# Redesigning a nanobody against the protein component of ribonuclease P

The target is the ribonuclease P protein component from Katanobacteria.

Target sequence: MLLSNERLTKSNDINRVLSRGKKIHTPFFVLIYDNFSQDASVYAFVAGKKVGNAIKRNRAKRILREAVRTLEHKLPAGFRFVFVARKASSESTMPIVKNSIESIRSRIK

Starting nanobody, numbered sequentially from its first residue: EVQLVESGGGLVQAGGSLRLSCVASGIGFYLEFYAWYRQPPGNERDWVATIVLKSTVYADSVKGRFTVSRDNAKNTLYLQMNSLEPEDTATYYCWDLLEGIWGQGTLVTVSS

Computed backbone of the complex, before any changes:
């Protein structure tokens, strides 16, 4: 589990990131992020009905959270990150999704 | 593949109203991750409003005057624009967050 101070929880804040943030598309998720006024980064994980039913949506979010929590190298500090699950993440495994996150981390600036 | 087609733009007097539509096409479609943007003549695109799942967020400049709604049966997003001002003159675009796709735009001209 991510620490409580690493969670982006307010829906207005999540919506602001999603509307204005920089975007990286992958087969498993879309990562949207913007600058944060604090030193530590915060994270949100969302899944819409396009992913599937509630079980599939919860699975997709859990895989993304665990993938982020277990990254070999942390994502850069100073950002608000929102991971929007795509259908493929609910049909995948944590290690596969984790590799996808690691493959794009150098693009986060 | 998702395609977005905006419509409903036109000429309207200040204080007037218009309703824009964005028809989305694609497989397994849910209107959950979309935004409206506008580009005033000679300027950059500005964010107007975002739909994320069940929530909407508006830019301060349009809050209270513009309302986003959707009709999932018709795969259509709406932007209801009330109390229009000349500074609302712009080409309005809808945007699909998940696919990274823009519509072609619809021009709104607000005259005084």
């Amino acid at each position: 589990m991510l620490l409580s101070n690493e969670r982006l929880t307010k829906s207005n804040d999540i919506n602001r990131v999603l509307s204005r943030g920089k975007k990286i598309h992958t087969p498993f998720f879309v990562l949207i992020y913007d600058n944060f006024s604090q030193d530590a980064s915060v994270y949100a994980f969302v899944a819409g009905k396009k992913v599937g039913n509630a079980i599939k949506r919860n699975r997709a979010k859990r895989i993304l959270r665990e993938a982020v929590r277990t990254l070999e190298h942390k994502l850069p500090a100073g950002f608000r990150f929102v991971f929007v699950a795509r259908k493929a993440s609910s049909e995948s495994t944590m290690p596969i999704v984790k590799n996808s996150i690691e493959s794009i981390r150098s693009r986060i600036k | 593949e998702v395609q977005l087609v905006e419509s409903g733009g036109g000429l309207v007097q200040a204080g007037g109203s218009l309703r824009l539509s964005c028809v989305a096409s694609g497989i397994g479609f849910y209107l959950e991750f979309y935004a409206w943007y506008r580009q005033p003549p000679g300027n950059e695109r500005d964010w107007v409003a975002t739909i994320v799942l069940k929530s909407t967020v508006y830019a301060d400049s349009v809050k209270g005057r513009f309302t986003v709604s959707r009709d999932n049966a018709k795969n259509t997003l709406y932007l209801q624009m009330n109390s229009l001002e000349p500074e609302d003159t712009a080409t309005y675009y809808c945007w699909d967050l998940l696919e990274g796709i823009w519509g072609q735009g619809t021009l709104v001209t607000v005259s005084s």

Every structure and every binding effect described here was computed; none was measured.

## CDR1 and CDR3 on the starting surface

The first round combined three edits to the starting design: Tyr30 to Asn, Lys54 to Asp and Glu99 to Asp. Computed for the trio: weaker binding to the target. Tyr30, in the first binding loop (CDR1), had lain against the target's Lys49 and Lys50, whereas Asn30 only brushed Lys49. Position 54, in CDR2, had no steady contact before or after. In CDR3, Asp99 kept the salt bridges that Glu99 had made to the target's Lys50 and Arg86. The reduced contact at position 30 was the visible loss, though the contacts cannot prove it was the cause. The starting design remained the best so far.

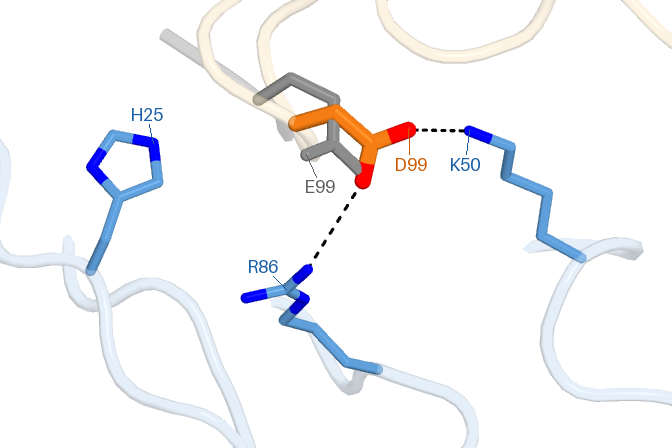
Glu99 to Asp beside the target's His25, Lys50 and Arg86, with the old side chain in gray, the new one in orange and the target in blue. Throughout, dashed lines are the polar contacts of just the one model drawn; the discussion ignores those that don't recur across predictions.

The next round changed Phe33 to Leu, Leu97 to Tyr and Gly100 to Ser. The model suggested that this set left affinity for the target far lower than before. In the starting design, Phe33 of CDR1 rested on the target's Val46, Gly48 and Val84. Leu97 of CDR3 touched Val30 and used its backbone to hydrogen-bond to the target's His25, which Gly100 lightly met. The edited binder could not be placed reliably, so there are no new contacts to compare. Tyrosine's polar hydroxyl may have suited the surroundings of Val30 less well than leucine did. The starting design was kept.

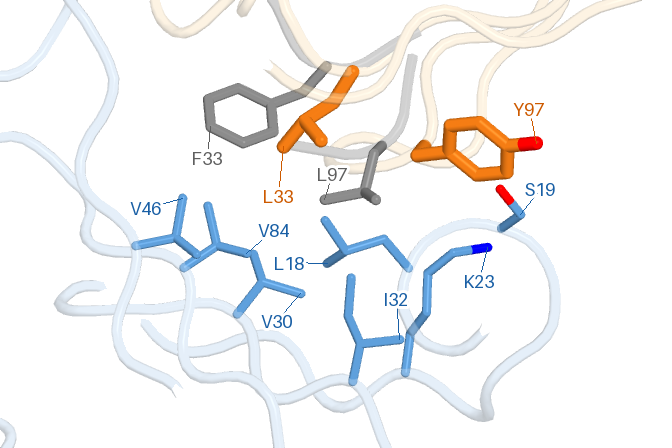
Leu97 to Tyr and Phe33 to Leu near the target's Val30, Val46 and Val84.

Gly28 to Ile, Leu97 to Phe and Glu99 to Phe came next. Together they left the binder a much weaker one, by prediction. Gly28 had made only slight contact with the target's Lys50, while Leu97 and Glu99 held the places already described. Again the model settled on no dependable arrangement. One likely factor is charge: phenylalanine at position 99 cannot form the salt bridges that glutamate made with Lys50 and Arg86. The edits were tested together, however, so their shares cannot be separated. The starting design still stood.

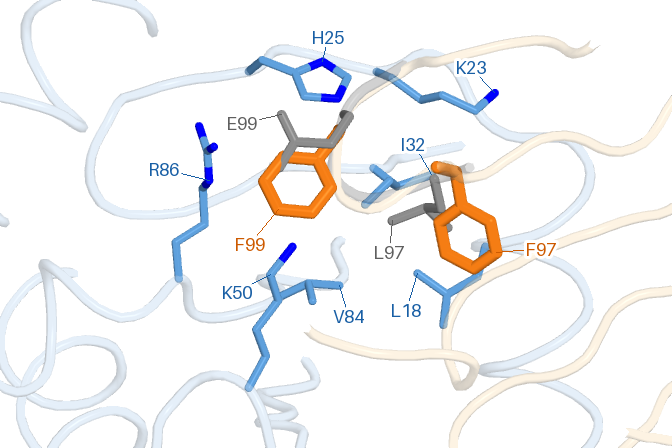
Leu97 to Phe and Glu99 to Phe, laid onto the earlier design's pose, near the target's His25, Ile32, Lys50 and Arg86.

## CDR2 joins CDR3

This round paired Leu53 to Phe, in CDR2, with Leu98 to Glu, in CDR3. Engineered into the best design so far, the double mutation was predicted to tighten binding to the target by a large margin. Leu53 had grazed the target's Ala47 and Gly48; Phe53 lay firmly against both and against Val46. Leu98 had touched Val84, whereas Glu98 contacted Lys50, formed a salt bridge with it and hydrogen-bonded through its backbone to Arg86. Leu97 also reached Ile32, though Phe33 lost Gly48. A negative charge beside Lys50 plausibly helped, but neither edit was isolated. Both were carried forward.

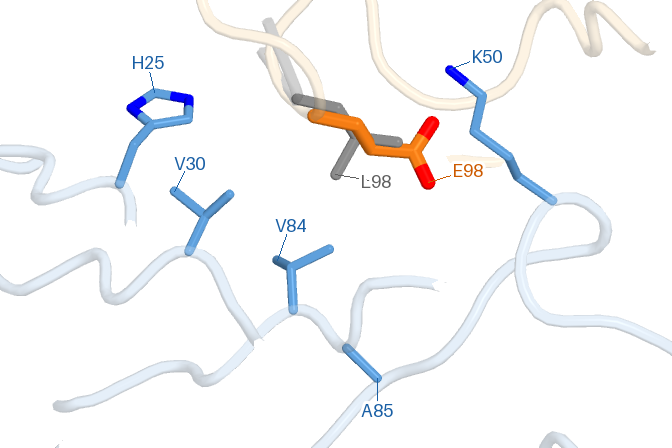
Leu98 to Glu near the target's Lys50, Val84 and Ala85.

Four edits followed: Tyr30 to Asn, Glu32 to Asp, Val52 to Ala and Val57 to Phe. Introduced into the best design so far, they produced a large predicted loss in binding to the target. Asn30 kept the target's Lys49 but lost Lys50. Asp32 kept Gly48 and its side chain's hydrogen bond to the backbone of Lys49, losing other contact with that lysine. Ala52 only skimmed Asn15 and Leu18, where Val52 had rested, while Phe57 still met Asn15 and Phe33 gained Leu18. These modest changes do not account for so large a fall. None of the edits was kept.

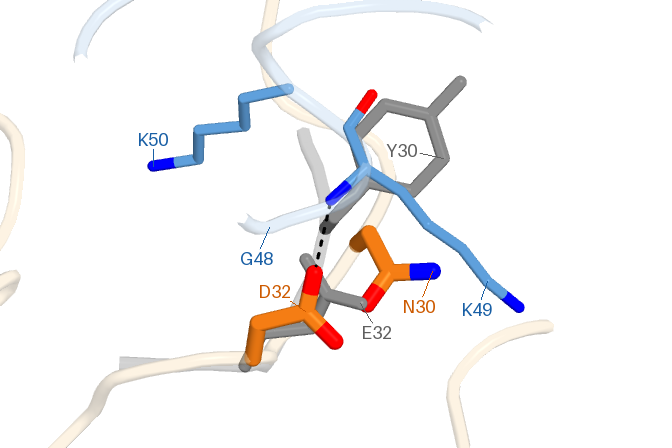
Glu32 to Asp and Tyr30 to Asn near the target's Gly48, Lys49 and Lys50.

## Position 33 and its neighbors

Here Phe29 became Met and Phe33 became Tyr. Predicted affinity after the two edits stood below that of the best design so far. Position 29 had no steady contact in either version. Phe33 had rested on the target's Val46 and Val84; Tyr33 made only light contact with Leu18, Val46 and Gly48. Nearby, Phe53 lost its hold on Val46, Ala47 and Gly48. Tyrosine's hydroxyl is probably a poorer match than phenylalanine's plain ring for a surface lined with valines. Phe29 and Phe33 were retained.

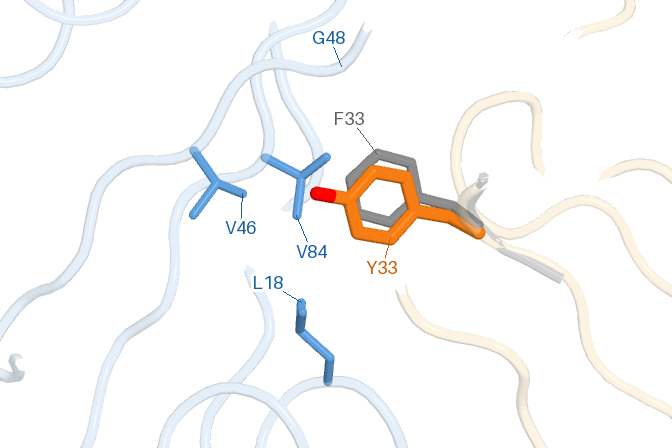
Phe33 to Tyr near the target's Leu18, Val46, Gly48 and Val84.

Phe33 to Met was then combined with Glu99 to Gln. Computed for the pair: much weaker binding to the target. Met33 kept Val46 but lost Val84. Gln99 merely brushed His25, Lys50 and Arg86, where Glu99 had formed a salt bridge with Arg86. Leu97 gave up its backbone hydrogen bond to His25 and its contact with Ile32, gaining Leu18 instead, and Phe53 lost Ala47. New hydrogen bonds from the binder's Tyr34 to Lys50 and Tyr37 to Lys23 did not rescue the prediction. Glutamine's lack of charge probably mattered, since it cannot form a salt bridge. The earlier pair of gains, Phe53 and Glu98, still defined the best design so far.

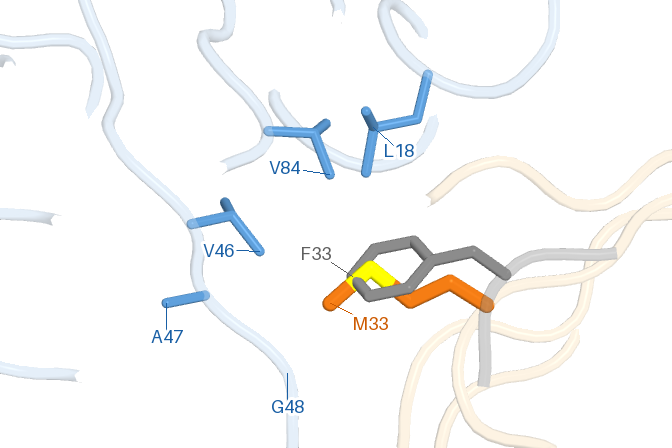
Phe33 to Met near the target's Val46, Ala47, Gly48 and Val84.

Tyr30 to Ser, Phe33 to Tyr and Asp96 to Gly made up the following round. The model suggested that the three edits left affinity for the target far lower than before. Tyr30 had covered Lys49 and Lys50, Phe33 had met Val46 and Val84, and Asp96 of CDR3 had formed a salt bridge with Lys50. No trustworthy placement emerged for the edited binder. Glycine has no side-chain charge to offer Lys50, which may be part of the reason. The best design so far was unchanged.

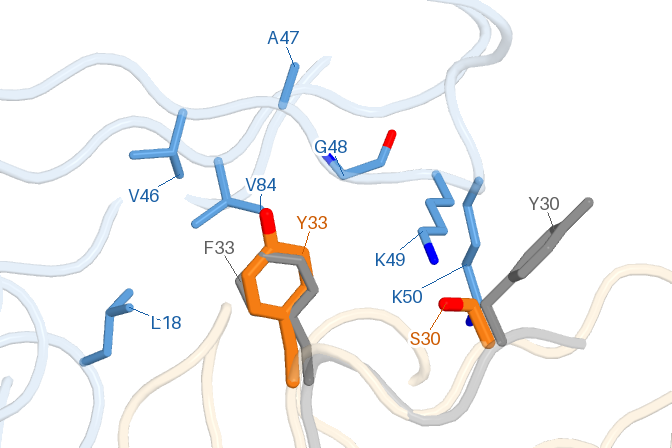
Phe33 to Tyr and Tyr30 to Ser near the target's Val46, Lys49, Lys50 and Val84.

## From CDR1 across to CDR3

Tyr30 to Phe and Glu98 to Val were tried together. The pair left the binder a far weaker one, as modelled. Phe30 stayed against the target's Lys49 but lost Lys50. Val98 lost the salt bridge to Lys50 and the backbone hydrogen bond to Arg86, and made only glancing contact with His25, Val30, Val84 and Arg86. Valine cannot supply the negative charge that glutamate placed beside Lys50, a likely contributor to the fall. Tyr30 and Glu98 stayed.

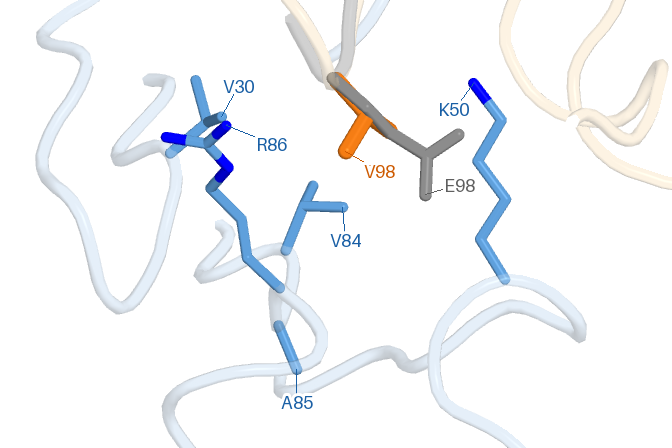
Glu98 to Val near the target's Val30, Lys50, Val84 and Arg86.

Thr50 to Tyr, in CDR2, was joined by Gly100 to His, in CDR3. Engineered into the best design so far, the double mutation was predicted to loosen binding to the target greatly. Tyr50 kept the target's Ser19 and added both contact and a hydrogen bond with Lys23. His100 lay against His25 but lost the backbone hydrogen bond that Gly100 had made to it. Elsewhere, Val52 let go of Asn15 and Leu97 of Ile32. The two bulkier side chains may have disturbed these neighbors, so that local gains came at a wider cost. Neither edit was adopted.

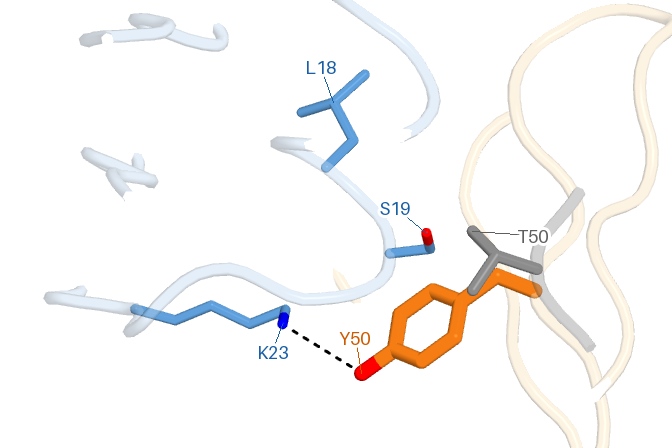
Thr50 to Tyr near the target's Leu18, Ser19 and Lys23.

The next round held Val57 to Ile and Leu97 to Met. Introduced into the best design so far, they produced a predicted loss in binding to the target. Ile57 met Asn15 just as Val57 had. Met97 kept the backbone hydrogen bond to His25 but exchanged Val30 and Ile32 for Leu18. Thr50 lost Ser19, Val52 lost Asn15 and Trp95 lost His25, while Tyr37's side chain gained a hydrogen bond to the backbone of Ser19. Methionine's greater flexibility may have made it a less settled anchor than leucine. Both original residues remained.

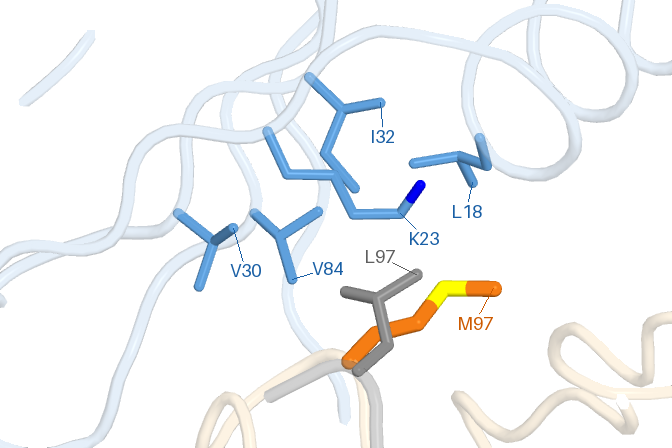
Leu97 to Met near the target's Leu18, Val30, Ile32 and Val84.

Four edits came together next: Phe33 to Tyr, Ala59 to Phe, Glu98 to Lys and Gly100 to Asp. Predicted affinity after them stood far below that of the best design so far. Ala59 had made no steady contact with the target. Phe33, Glu98 and Gly100 had touched its valines, Lys50 and Arg86, and His25 respectively. The new binder had no reliable placement. Lys98 would bring a positive charge toward the positively charged Lys50 and Arg86, so repulsion is a reasonable suspicion. Nothing was carried forward.

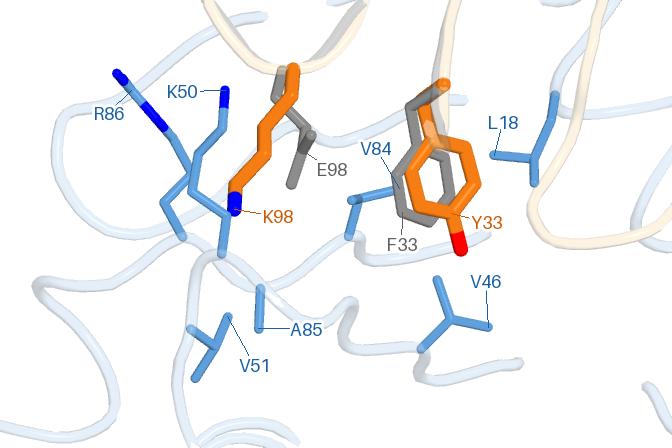
Glu98 to Lys and Phe33 to Tyr, laid onto the earlier design's pose, near the target's Val46, Lys50, Val84 and Arg86.

## The acidic residues and CDR2

This round combined Phe29 to Val, Glu32 to Asp, Val57 to Ala and Glu99 to Asp. Computed for the set: tighter binding to the target. Position 29 still had no steady contact. Asp32 kept Gly48 and its side chain's hydrogen bond to the backbone of Lys49. Asp99 formed salt bridges with both Lys50 and Arg86, where Glu99 had reached only Arg86. Ala57 merely skimmed Asn15 and Ser19, but Ser55 now hydrogen-bonded to Asn15 through both side chain and backbone, and Phe33 gained Leu18. Against this, Phe53 lost Val46, Leu97 lost Ile32 and Glu98 lost its salt bridge to Lys50. The smaller Ala57 may have given Ser55 room, though no edit can claim the gain alone. All four joined the best design so far.

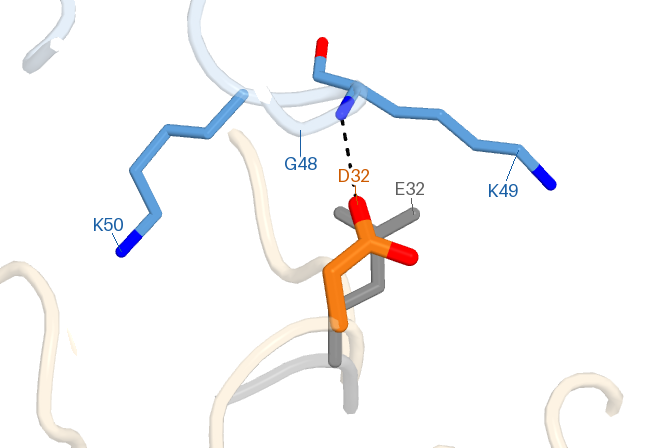
Glu32 to Asp near the target's Gly48, Lys49 and Lys50.

Tyr30 to His, Phe53 to Leu, Lys54 to Thr and Ala57 to Phe followed. The model suggested that this group left affinity for the target lower than before. His30 still covered Lys49 and Lys50, and position 54 remained without steady contact. Leu53 only grazed Ala47 and Gly48, where Phe53 had rested on Gly48. Phe57 settled against Asn15, but Ser55 lost its backbone hydrogen bond and close contact there, and Leu97 lost Leu18. Phenylalanine's bulk at position 57 may have crowded Ser55. The four edits were dropped.

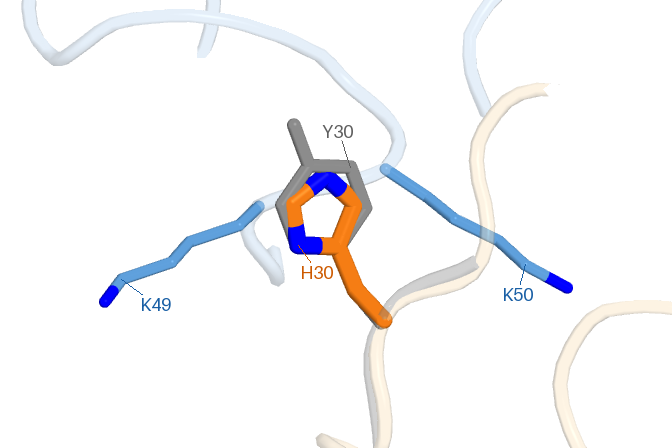
Tyr30 to His near the target's Lys49 and Lys50.

Val52 to Met, Ser55 to Glu and Glu98 to Asn were then made together. They left the binder much weaker, according to the prediction. Met52 kept Asn15 and Leu18. Glu55 gave up Ser55's contacts with Asn15 for a hydrogen bond to the target's Ser11. Asn98 kept Lys50 and the backbone hydrogen bond to Arg86, and its side chain added one to the backbone of Ala85; Leu97 gained Ile32. Glutamate is longer than serine, which may explain why the close fit on Asn15 was lost. The best design so far kept Val52, Ser55 and Glu98.

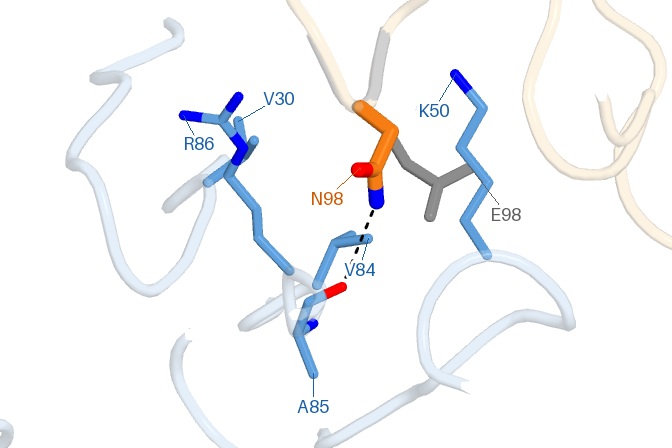
Glu98 to Asn near the target's Lys50, Val84, Ala85 and Arg86.

## CDR1 beside CDR2

Tyr30 to Ala, Val52 to Ala and Lys54 to Asp formed the next set. Engineered into the best design so far, the triple mutation was predicted to tighten binding to the target. Ala30, though much smaller than tyrosine, still lay against Lys49 and Lys50. Ala52 only skimmed Asn15 and Leu18, and Asp54 had no steady contact. The gains appeared nearby: Phe53 regained Val46, and Ser55 added contact with Ser11 and a hydrogen bond to Asn12. Smaller side chains may have let these neighbors settle, but the edits were not separated. Ala52 and Asp54 had each appeared earlier in a losing combination, a reminder that context matters. All three were carried forward.

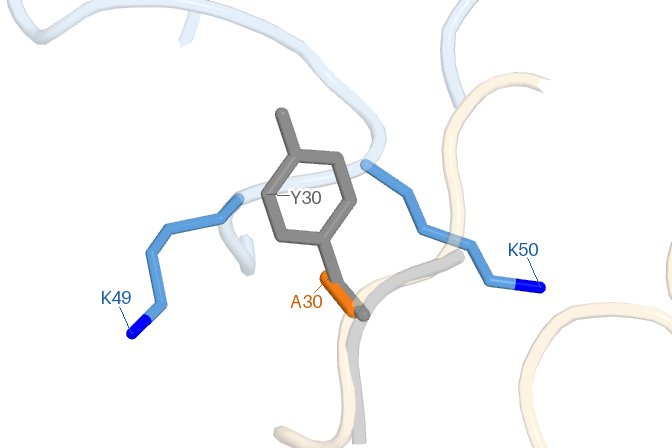
Tyr30 to Ala near the target's Lys49 and Lys50.

Asp32 to Asn, Phe33 to Trp, Thr50 to Ser and Asp96 to Glu came next. Introduced into the best design so far, they produced a large predicted loss in binding to the target. Asp32 had held Lys49 by a salt bridge and by a hydrogen bond to its backbone. Phe33 had met Leu18, Val46 and Val84, Thr50 had contacted Asn15 and Ser19, and Asp96 had paired with Lys50. No dependable pose replaced these contacts. Asparagine's missing charge may have contributed, since it cannot form the salt bridge to Lys49. The earlier residues stayed.

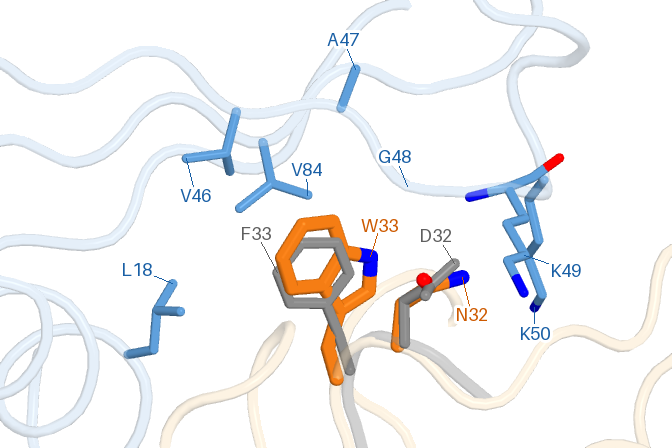
Phe33 to Trp and Asp32 to Asn near the target's Val46, Gly48, Lys49 and Val84.

Phe53 to Leu was paired with Thr56 to Val. Predicted affinity after the two edits stood about level with that of the best design so far. Leu53 only grazed Val46, Ala47 and Gly48, where Phe53 had lain firmly, and position 56 brushed Asn15 in both versions. Meanwhile Phe33 gained Ala47, Thr50 gained a backbone hydrogen bond to Asn15, and Ala57 moved into firmer contact with Asn15. These additions may have offset the smaller leucine's weaker contact. With no clear gain, Phe53 and Thr56 were kept.

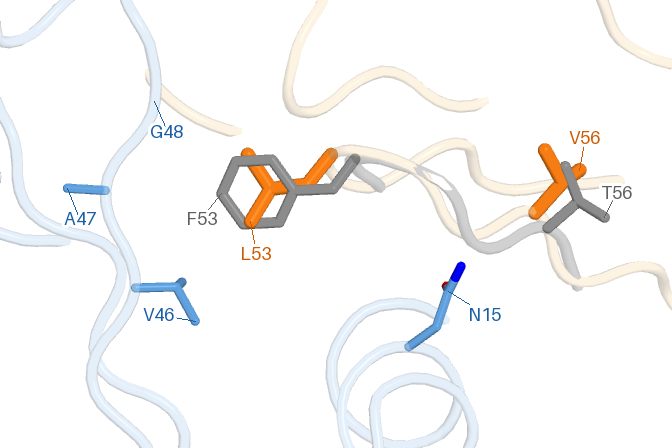
Phe53 to Leu and Thr56 to Val near the target's Asn15, Val46, Ala47 and Gly48.

Another round joined Ala52 to Leu, Leu97 to Ile, Glu98 to His and Gly100 to Ile. Computed for the four: much weaker binding to the target. Leu97 had touched Leu18, Val30 and Val84 while its backbone bonded to His25; Glu98 had met Lys50 and Arg86. Ala52 and Gly100 had made only light contacts. The edited binder again lacked a reliable placement. Histidine is a poor stand-in for glutamate's negative charge beside Lys50, which may have played a part. The best design so far was left as it was.

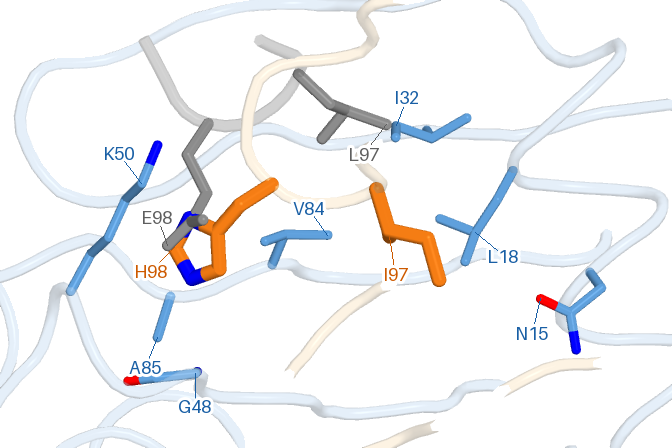
Glu98 to His and Leu97 to Ile near the target's Leu18, Ile32, Lys50 and Val84.

The best design overall was therefore the one carrying Val29, Ala30, Asp32, Ala52, Phe53, Asp54, Ala57, Glu98 and Asp99, predicted to bind far better than the starting nanobody.

Final sequence: EVQLVESGGGLVQAGGSLRLSCVASGIGVALDFYAWYRQPPGNERDWVATIAFDSTAYADSVKGRFTVSRDNAKNTLYLQMNSLEPEDTATYYCWDLEDGIWGQGTLVTVSS

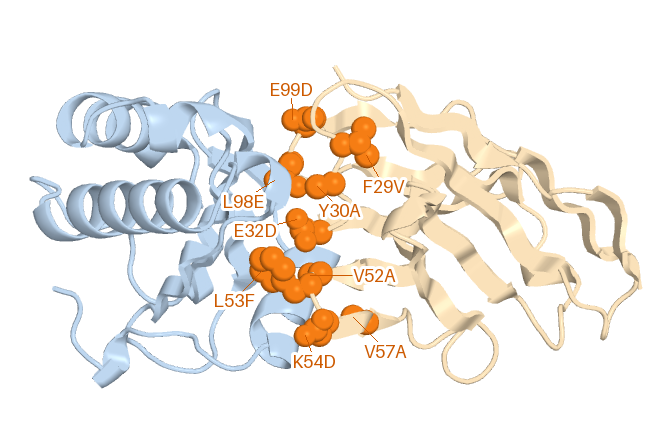
The whole final complex, with the target in pale blue, the binder in pale orange and the side chains that differ from the start as orange spheres.

## What this target wants from a binder

The predictions favor acidic side chains facing the target's Lys49, Lys50 and Arg86. Asp32, Asp96, Glu98 and Asp99 fill that role in the final design. Uncharged replacements at these positions, and lysine at 98, all appeared in sets that fared far worse. Charge alone may not be enough, since Asp96 to Glu also sat in a losing set.

Between these charges, the predictions favor Phe33 against Leu18, Val46 and Val84, and Leu97 against Leu18, Val30 and Val84. Every substitute tried at either position came with a predicted loss, though always alongside other edits. Gly100 is also best left alone on present evidence. Trp95 and Trp47 contact the target too, but neither was tested.

In CDR2, Thr50 and Ser55 suit the polar patch around Ser11, Asn12, Asn15 and Ser19, and larger replacements there accompanied large losses. Small alanines at 52 and 57 belong to the final design, while bulkier residues at 57 appeared only in losing sets. Position 53 is more forgiving: phenylalanine makes fuller contact, yet leucine with Val56 was predicted to do about as well. At position 30, alanine suffices in the final setting, so a large aromatic is not essential.

The things to avoid, then, are lost negative charge near the lysines and Arg86, substitutions at Phe33 or Leu97, and added bulk around Ser55. Because the edits were tested in groups, these remain preferences of the model, and single changes would be needed to separate their effects.